# Nanobody design against a Roseibium DUF4087 domain-containing protein

Target, a DUF4087 domain-containing protein from Roseibium: MDGNWKIFRAAGLSVFLTGALGSGWAAAAETRCGWIQNPTPGNWWFTDADETWTIRTQGTPWEPLGMDRIGDISAGDYRKSNGNYGYGCACAEADTSIYEGEPYITAIHSFTQIPLSRCDSDPALAQ

Starting nanobody, numbered sequentially along the chain: EVQLVESGGGLVQAGGSLRLSCAASGSISNLARMRWYRQAPGKQRELVASIGRRGSTYYVDSVKGRFTISRDNAENTLYLQMNSLKPEDTAVYYCWDRDRFPYLETYWGQGTQVTVSS

Predicted complex (target, then binder):
Amino acid sequence: MDGNWKIFRAAGLSVFLTGALGSGWAAAAETRCGWIQNPTPGNWWFTDADETWTIRTQGTPWEPLGMDRIGDISAGDYRKSNGNYGYGCACAEADTSIYEGEPYITAIHSFTQIPLSRCDSDPALAQ
Amino acid sequence: EVQLVESGGGLVQAGGSLRLSCAASGSISNLARMRWYRQAPGKQRELVASIGRRGSTYYVDSVKGRFTISRDNAENTLYLQMNSLKPEDTAVYYCWDRDRFPYLETYWGQGTQVTVSS
């Protein structure tokens, strides 16, 4: 059955898309909480219970939709790990993908920086 | 920091099987998505497979259906079961990981040689 890998799902799912366009009920976006990390210039990751997601890396023109929602994490509850660079704790509503073996955040719909204690005390985020 | 040590390589006939292991030690609570890479003589190192903390897997097309990646989080060990081996699979196989937090440093094992005779 490897020959029908995408045809059945693509055909079956695409047919009724006309009915869904206006909804916008955001049922697909996942809320993830974890470490928001900027350890060096231009390099951003988000570590939740599931993965260490790449947000962007230096030297690539690509970044997720809504990257600007992250803001200046050093203005919130924040730990320095490399000069003024470091990490905070946050919850975000985001889209994700595993592309060529790499976990990415592809869009950020909302972002809320929260106290570091929320990540420090979460066993799924333990150091 | 994390140390990664591969084992299980060797010489095998085409069509045979090998199981590679990668034992992780040190600050192992930071292990994230673990990966196997390989490097054939004269070629660049390439991804073979990866597995997330909850078991989501990825395989490059050339090994899909023949290789199986798995991990034992209790033993902190990554595995690669390699079936239906071909001479083209001959390479040094490397285990790789990145710290989840805070510095996102990367770690390589020393590698284990796999040689598939025709």

All structures and binding outcomes here were computed, and none was measured.

## The acidic loops and their surroundings

The first step made R35S + S50G + Y58H + L104Y in the nanobody. R35 had formed a salt bridge with target E102, S50 had grazed target G101, Y58 had rested on target E100 and G101, and L104 had lain against target Q37, P39 and W45. By the model, the variant was less likely to bind, so the starting design remained the incumbent. The pose shifted: S35 and G50 had no stable partners, H58 moved to target I98, and Y104 kept only target W45. Nanobody R98 picked up the bridge to target E102, but CDR3 lost its packing on target S81 and Y87, which may have contributed to the decline.

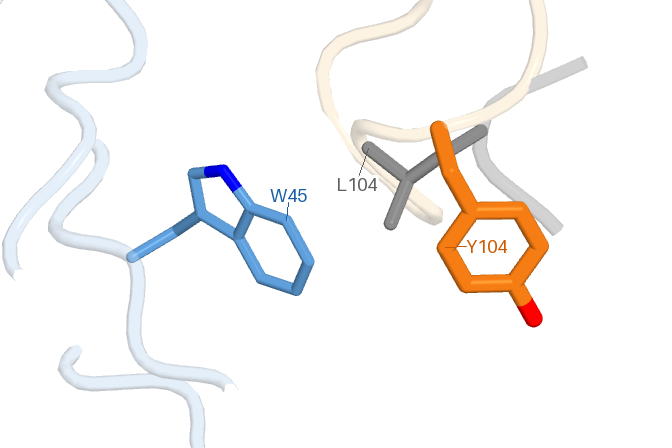
L104Y near target W45, with the old binder laid onto the new pose; close-ups show old side chains in gray, new ones in orange and target residues in blue. Only one of the repeated predictions is pictured each time, with dashes for its possible hydrogen bonds; the discussion ignores those that don't recur across predictions.

Next came A32K alone, at a CDR1 alanine that had only brushed target T52. The model judged this variant more likely to bind, and it became the incumbent. K32 packed along target A49, D50 and E51 and hydrogen-bonded to the backbone of target D48, A49 and A124. Nanobody S50 also gained a hydrogen bond to the backbone of target G101, while L104 let go of target Q37. Lysine probably suited the site because it could reach backbone carbonyls that alanine could not, while bringing positive charge to an acidic loop.

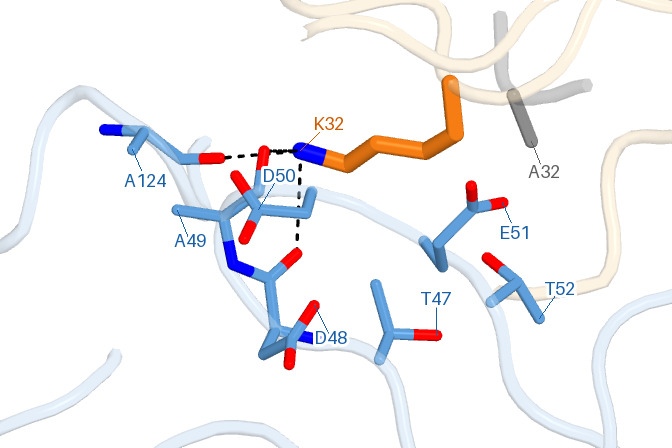
A32K beside target T47 through T52 and A124.

S29G + R33M + R54L replaced a serine at the edge of target A126 and Q127, along with two arginines. R33 had paired with target E51 and packed on target I98 and P103, while R54 had paired with target D50. Predicted binding became far less likely. No reliable pose emerged, so new contacts could not be read, but giving up salt bridges to the acidic loop was a plausible cost.

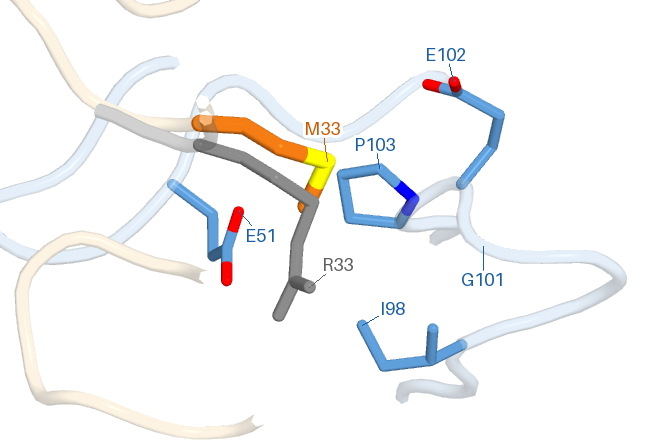
R33M near target E51, I98 and P103, with the variant laid onto the earlier design's pose.

## The target's strands and the loops beside them

In S50V + G52L + D99E + R100V, the old serine had bonded to the backbone of target G101, and G52 and D99 had skimmed target E51 and Q127, respectively. R100 had made a backbone hydrogen bond to target Q37 and packed on target T52. The variant was much less likely to bind, by the model, which could not place it with confidence. Losing the serine hydroxyl or crowding the glycine's site might have been responsible, but the mutations were not separated.

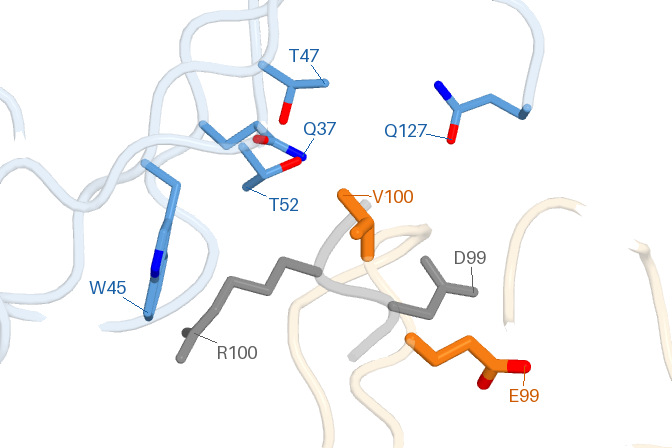
R100V + D99E near target Q37, W45, T47, T52 and Q127.

The following step, R53V + Y58H + R100G, changed an arginine lightly touching target A49 and D50, the tyrosine on target E100 and G101, and the arginine at target Q37 and T52. The computed chance of binding fell sharply. Without a dependable pose the cause stayed open, though the set removed positive charge and may have loosened CDR3 by adding glycine.

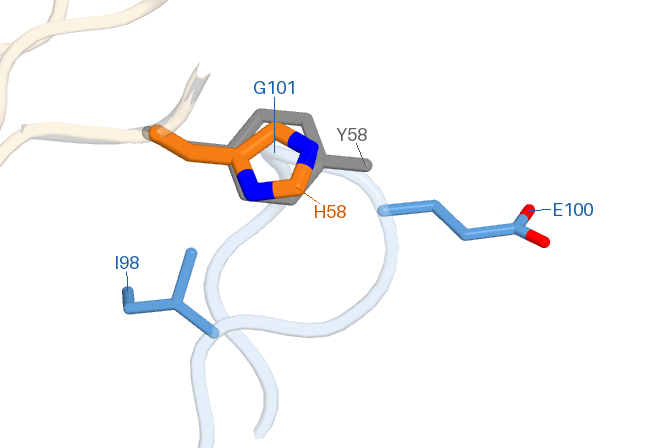
Y58H near target I98, E100 and G101, with the variant laid onto the earlier design's pose.

R53Q + Y58D + F101Y revisited those two CDR2 sites and changed F101, which had packed against target W35, Q37, Y87 and Q127. The model rated the result far less likely to bind and found no convincing placement. Aspartate near target E100 could have been repelled, and the added hydroxyl on Y101 may have fitted poorly among the target's aromatic rings.

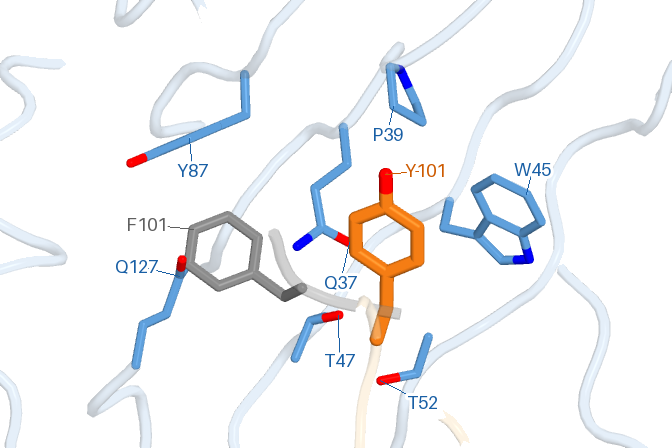
F101Y among target Q37, W45, Y87 and Q127.

## The target's C-terminal tail and acidic patches

S29M + N30L + R35H + R54Y acted on both regions. S29 had lain just within reach of target A126 and Q127, and N30 had bonded to the backbone of target P123 and packed on target A124. R35 and R54 had bridged to target E102 and D50, respectively. Binding was much less likely in the prediction, and the pose was uncertain. Exchanging polar and charged partners for mostly neutral, greasier side chains probably suited this acidic surface badly.

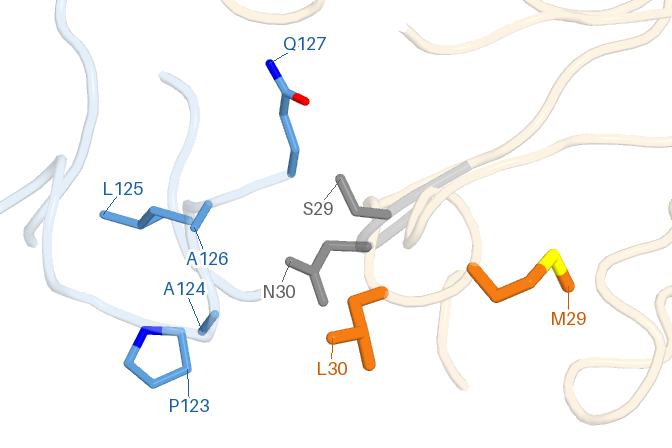
N30L + S29M beside target P123 through Q127.

With K32M + R33Y + F101N, the changes fell on the lysine bonded to the backbone of target D48, A49 and A124, the arginine paired with target E51, and the phenylalanine against target W35 and Y87. This variant came out far less likely to bind, by the model. There was no trustworthy complex to inspect. Methionine lacks lysine's charged tip, tyrosine cannot form a salt bridge, and asparagine offers little nonpolar surface, so any of the three could have mattered.

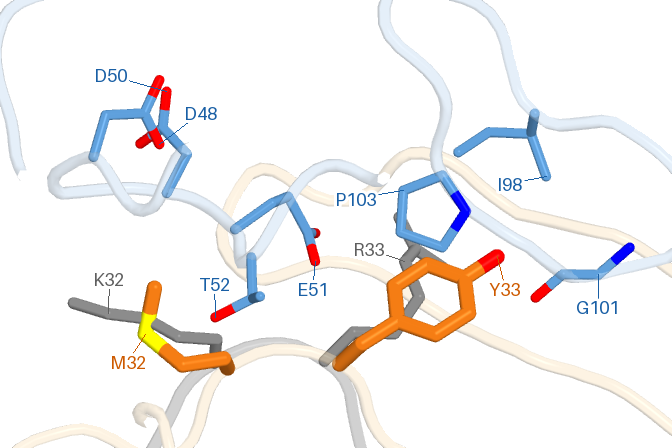
K32M + R33Y near target D48, D50, E51, I98 and P103.

R33K + R35K + Y58I + F101W swapped the arginines paired with target E51 and E102, the tyrosine on target E100 and G101, and the phenylalanine by target W35 and Y87. The modelled likelihood of binding dropped steeply, and no pose was well supported. Keeping the charges was therefore not enough in this combination. Arginine's reach and forked tip might have been needed, or the new shapes at 58 and 101 might have fitted poorly.

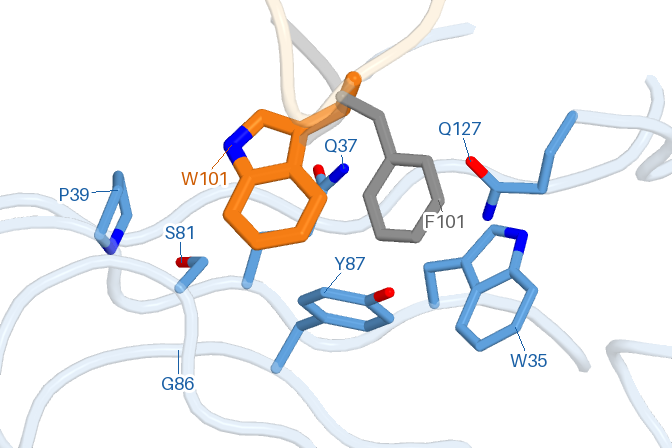
F101W near target W35, Q37, S81, Y87 and Q127.

## The D48 loop and the surface around W45

Another step made K32L + P102F + L104Y. K32 had held the backbone of target D48, A49 and A124, P102 had packed on target Y87, and L104 had packed on target W45. The model found the variant less likely to bind than the incumbent. L32 still lay on target D50 and E51 but made no hydrogen bonds, and neither new aromatic found a steady partner. Nanobody R100 traded its bond to target Q37 for bonds to target D48, T52 and A124, while F101 left target Y87. The rearrangement apparently did not make up for the lost lysine bonds and CDR3 packing.

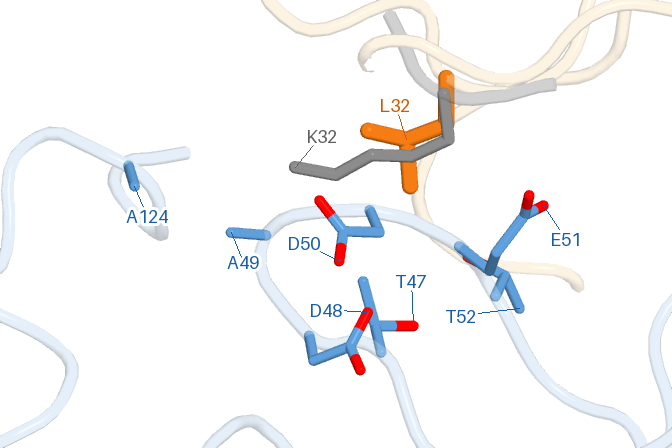
K32L beside target T47 through T52 and A124.

T57A + D99K + R100V altered a threonine with no lasting target contact, the aspartate grazing target Q127, and the arginine at target Q37 and T52. By the model, this design was more likely to bind, and it took over as incumbent with all three mutations. V100 packed on target W45 and T52, while A57 and K99 had no steady contacts. Nanobody F101 lost target W35, and L104 lost target W45. Valine may have suited the tryptophan's nonpolar face, and K99 may have helped at long range against an acidic target. R100V had also appeared in an earlier unfavorable set, so the accompanying mutations evidently mattered.

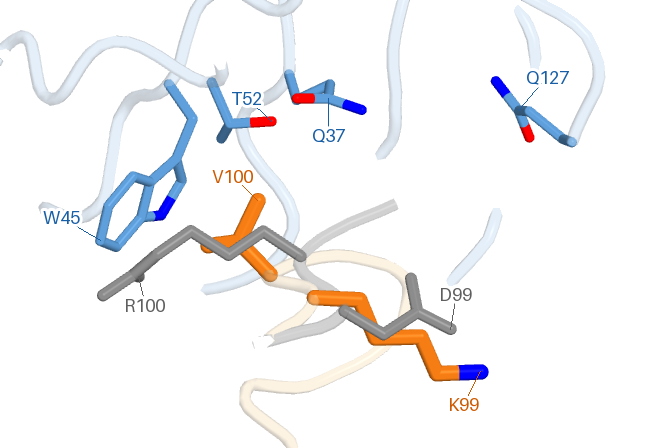
R100V + D99K near target Q37, W45, T52 and Q127.

## Around target D50, G101 and E102

N30G + K32P + S50E + R54S was built on that design. N30 had brushed target L125 through Q127, K32 had bonded to the backbone of target D48 and A124, S50 had bonded to that of target G101, and R54 had paired with target D50. The prediction was for a far lower likelihood of binding, with no settled pose. Proline could not supply the lysine's bonds, and glutamate would have brought negative charge near target E100 and E102, both plausible penalties.

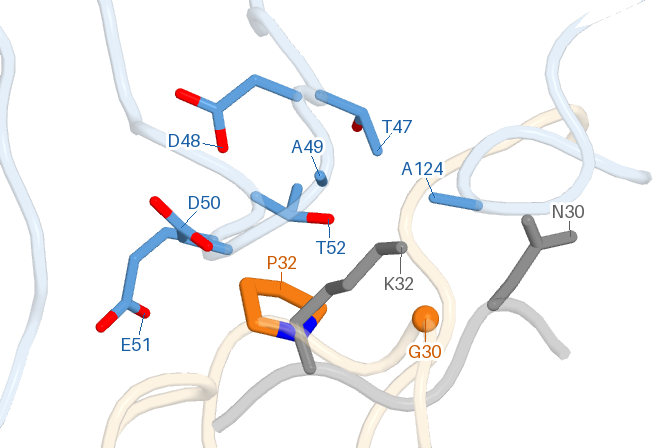
K32P + N30G near target D48, D50, E51 and A124, with the variant laid onto the earlier design's pose.

In R35Y + R98G + V100Y, both old arginines had formed salt bridges with target E102. R98 had also packed on target W45, and V100 on target W45 and T52. The model considered binding much less likely and gave no credible arrangement. Target E102 may have been left without a countercharge, or tyrosine may have been too bulky at 100.

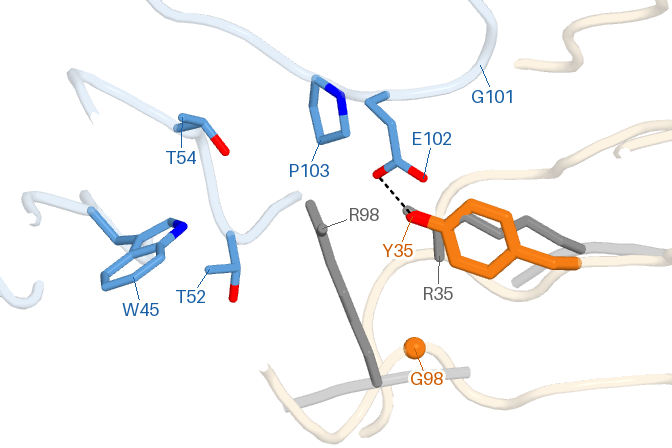
R35Y + R98G near target W45, E102 and P103.

S50T alone changed the serine bonded to the backbone of target G101. The variant was about as likely to bind, by the model, and the incumbent stayed. T50 kept the bond and added packing on target G101, while nanobody R53 lost its packing on target D50. The retained hydroxyl probably explained the tolerance.

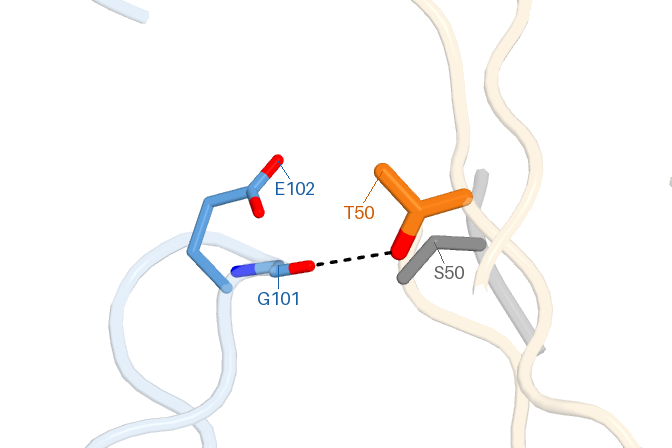
S50T beside target G101 and E102.

## Target S81, Y87 and the opposite rim

S29A + R54S + F101L + Y103N touched all three CDRs. S29 had skimmed target A126 and Q127, R54 had bridged to target D50, F101 had packed on target Q37, S81, Y87 and Q127, and Y103 had lacked a steady partner. Binding became more likely, by the model, and this design became the incumbent. L101 packed on target W35, Q37, Y87 and Q127, and N103 hydrogen-bonded to target S81, including its backbone. Nanobody K32 added packing on target T47, while A29 and S54 made only glancing contacts. Leucine's fit and asparagine's bonds plausibly outweighed the lost salt bridge, though no mutation was isolated.

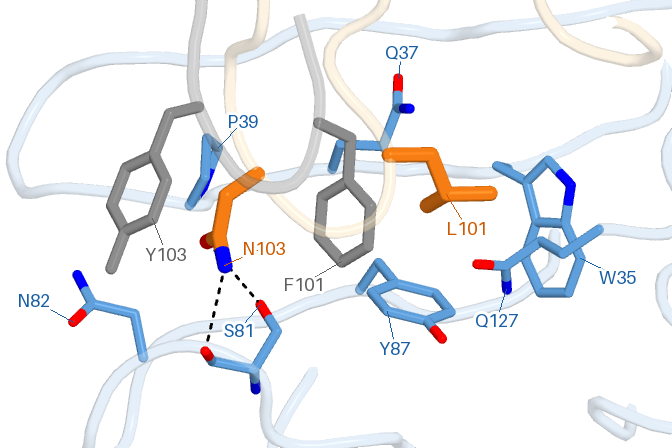
F101L + Y103N near target W35, Q37, S81, Y87 and Q127.

## What the target wants from a binder

The best design carried S29A + A32K + R54S + T57A + D99K + R100V + F101L + Y103N. By the model, it was far more likely to bind than the start, and its predicted interface was confident.

Its sequence: EVQLVESGGGLVQAGGSLRLSCAASGSIANLKRMRWYRQAPGKQRELVASIGRSGSAYYVDSVKGRFTISRDNAENTLYLQMNSLKPEDTAVYYCWDRKVLPNLETYWGQGTQVTVSS

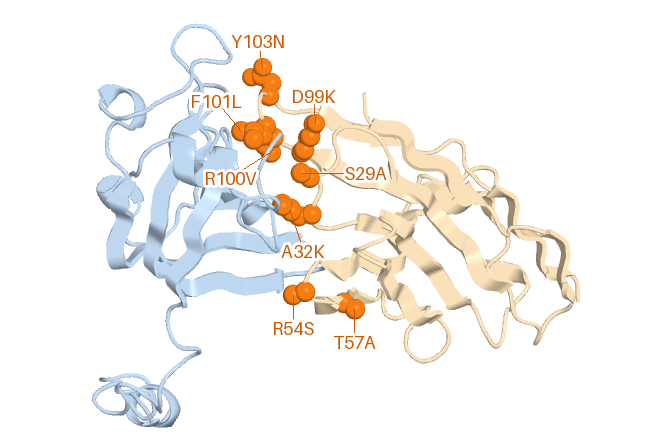
The whole final complex, with the target pale blue, the binder pale orange and side chains that differ from the start as orange spheres.

The predictions favored positive side chains facing the target's acidic loops. Nanobody K32, the only gain shown in isolation, bonded to the backbone of target D48 and A124, while nanobody R33 and R35 paired with target E51 and E102. The bridge from nanobody R54 to target D50 was dispensable in the best design.

On the target's strands, the predictions favored modest nonpolar side chains: nanobody V100 on target Q37 and W45, and L101 by target W35 and Y87. Small polar groups suited the edges, with nanobody N30 at target L125, serine or threonine at 50 by target G101, and N103 at target S81. Nanobody Y58 stayed on target E100 and G101.

The predictions disfavored sets that replaced nanobody K32, R33, R35 or Y58, put acids at 50 or 58, or introduced larger aromatics at 100 through 102 or at 104. These warnings came from combined mutations, so they are less certain for any single position.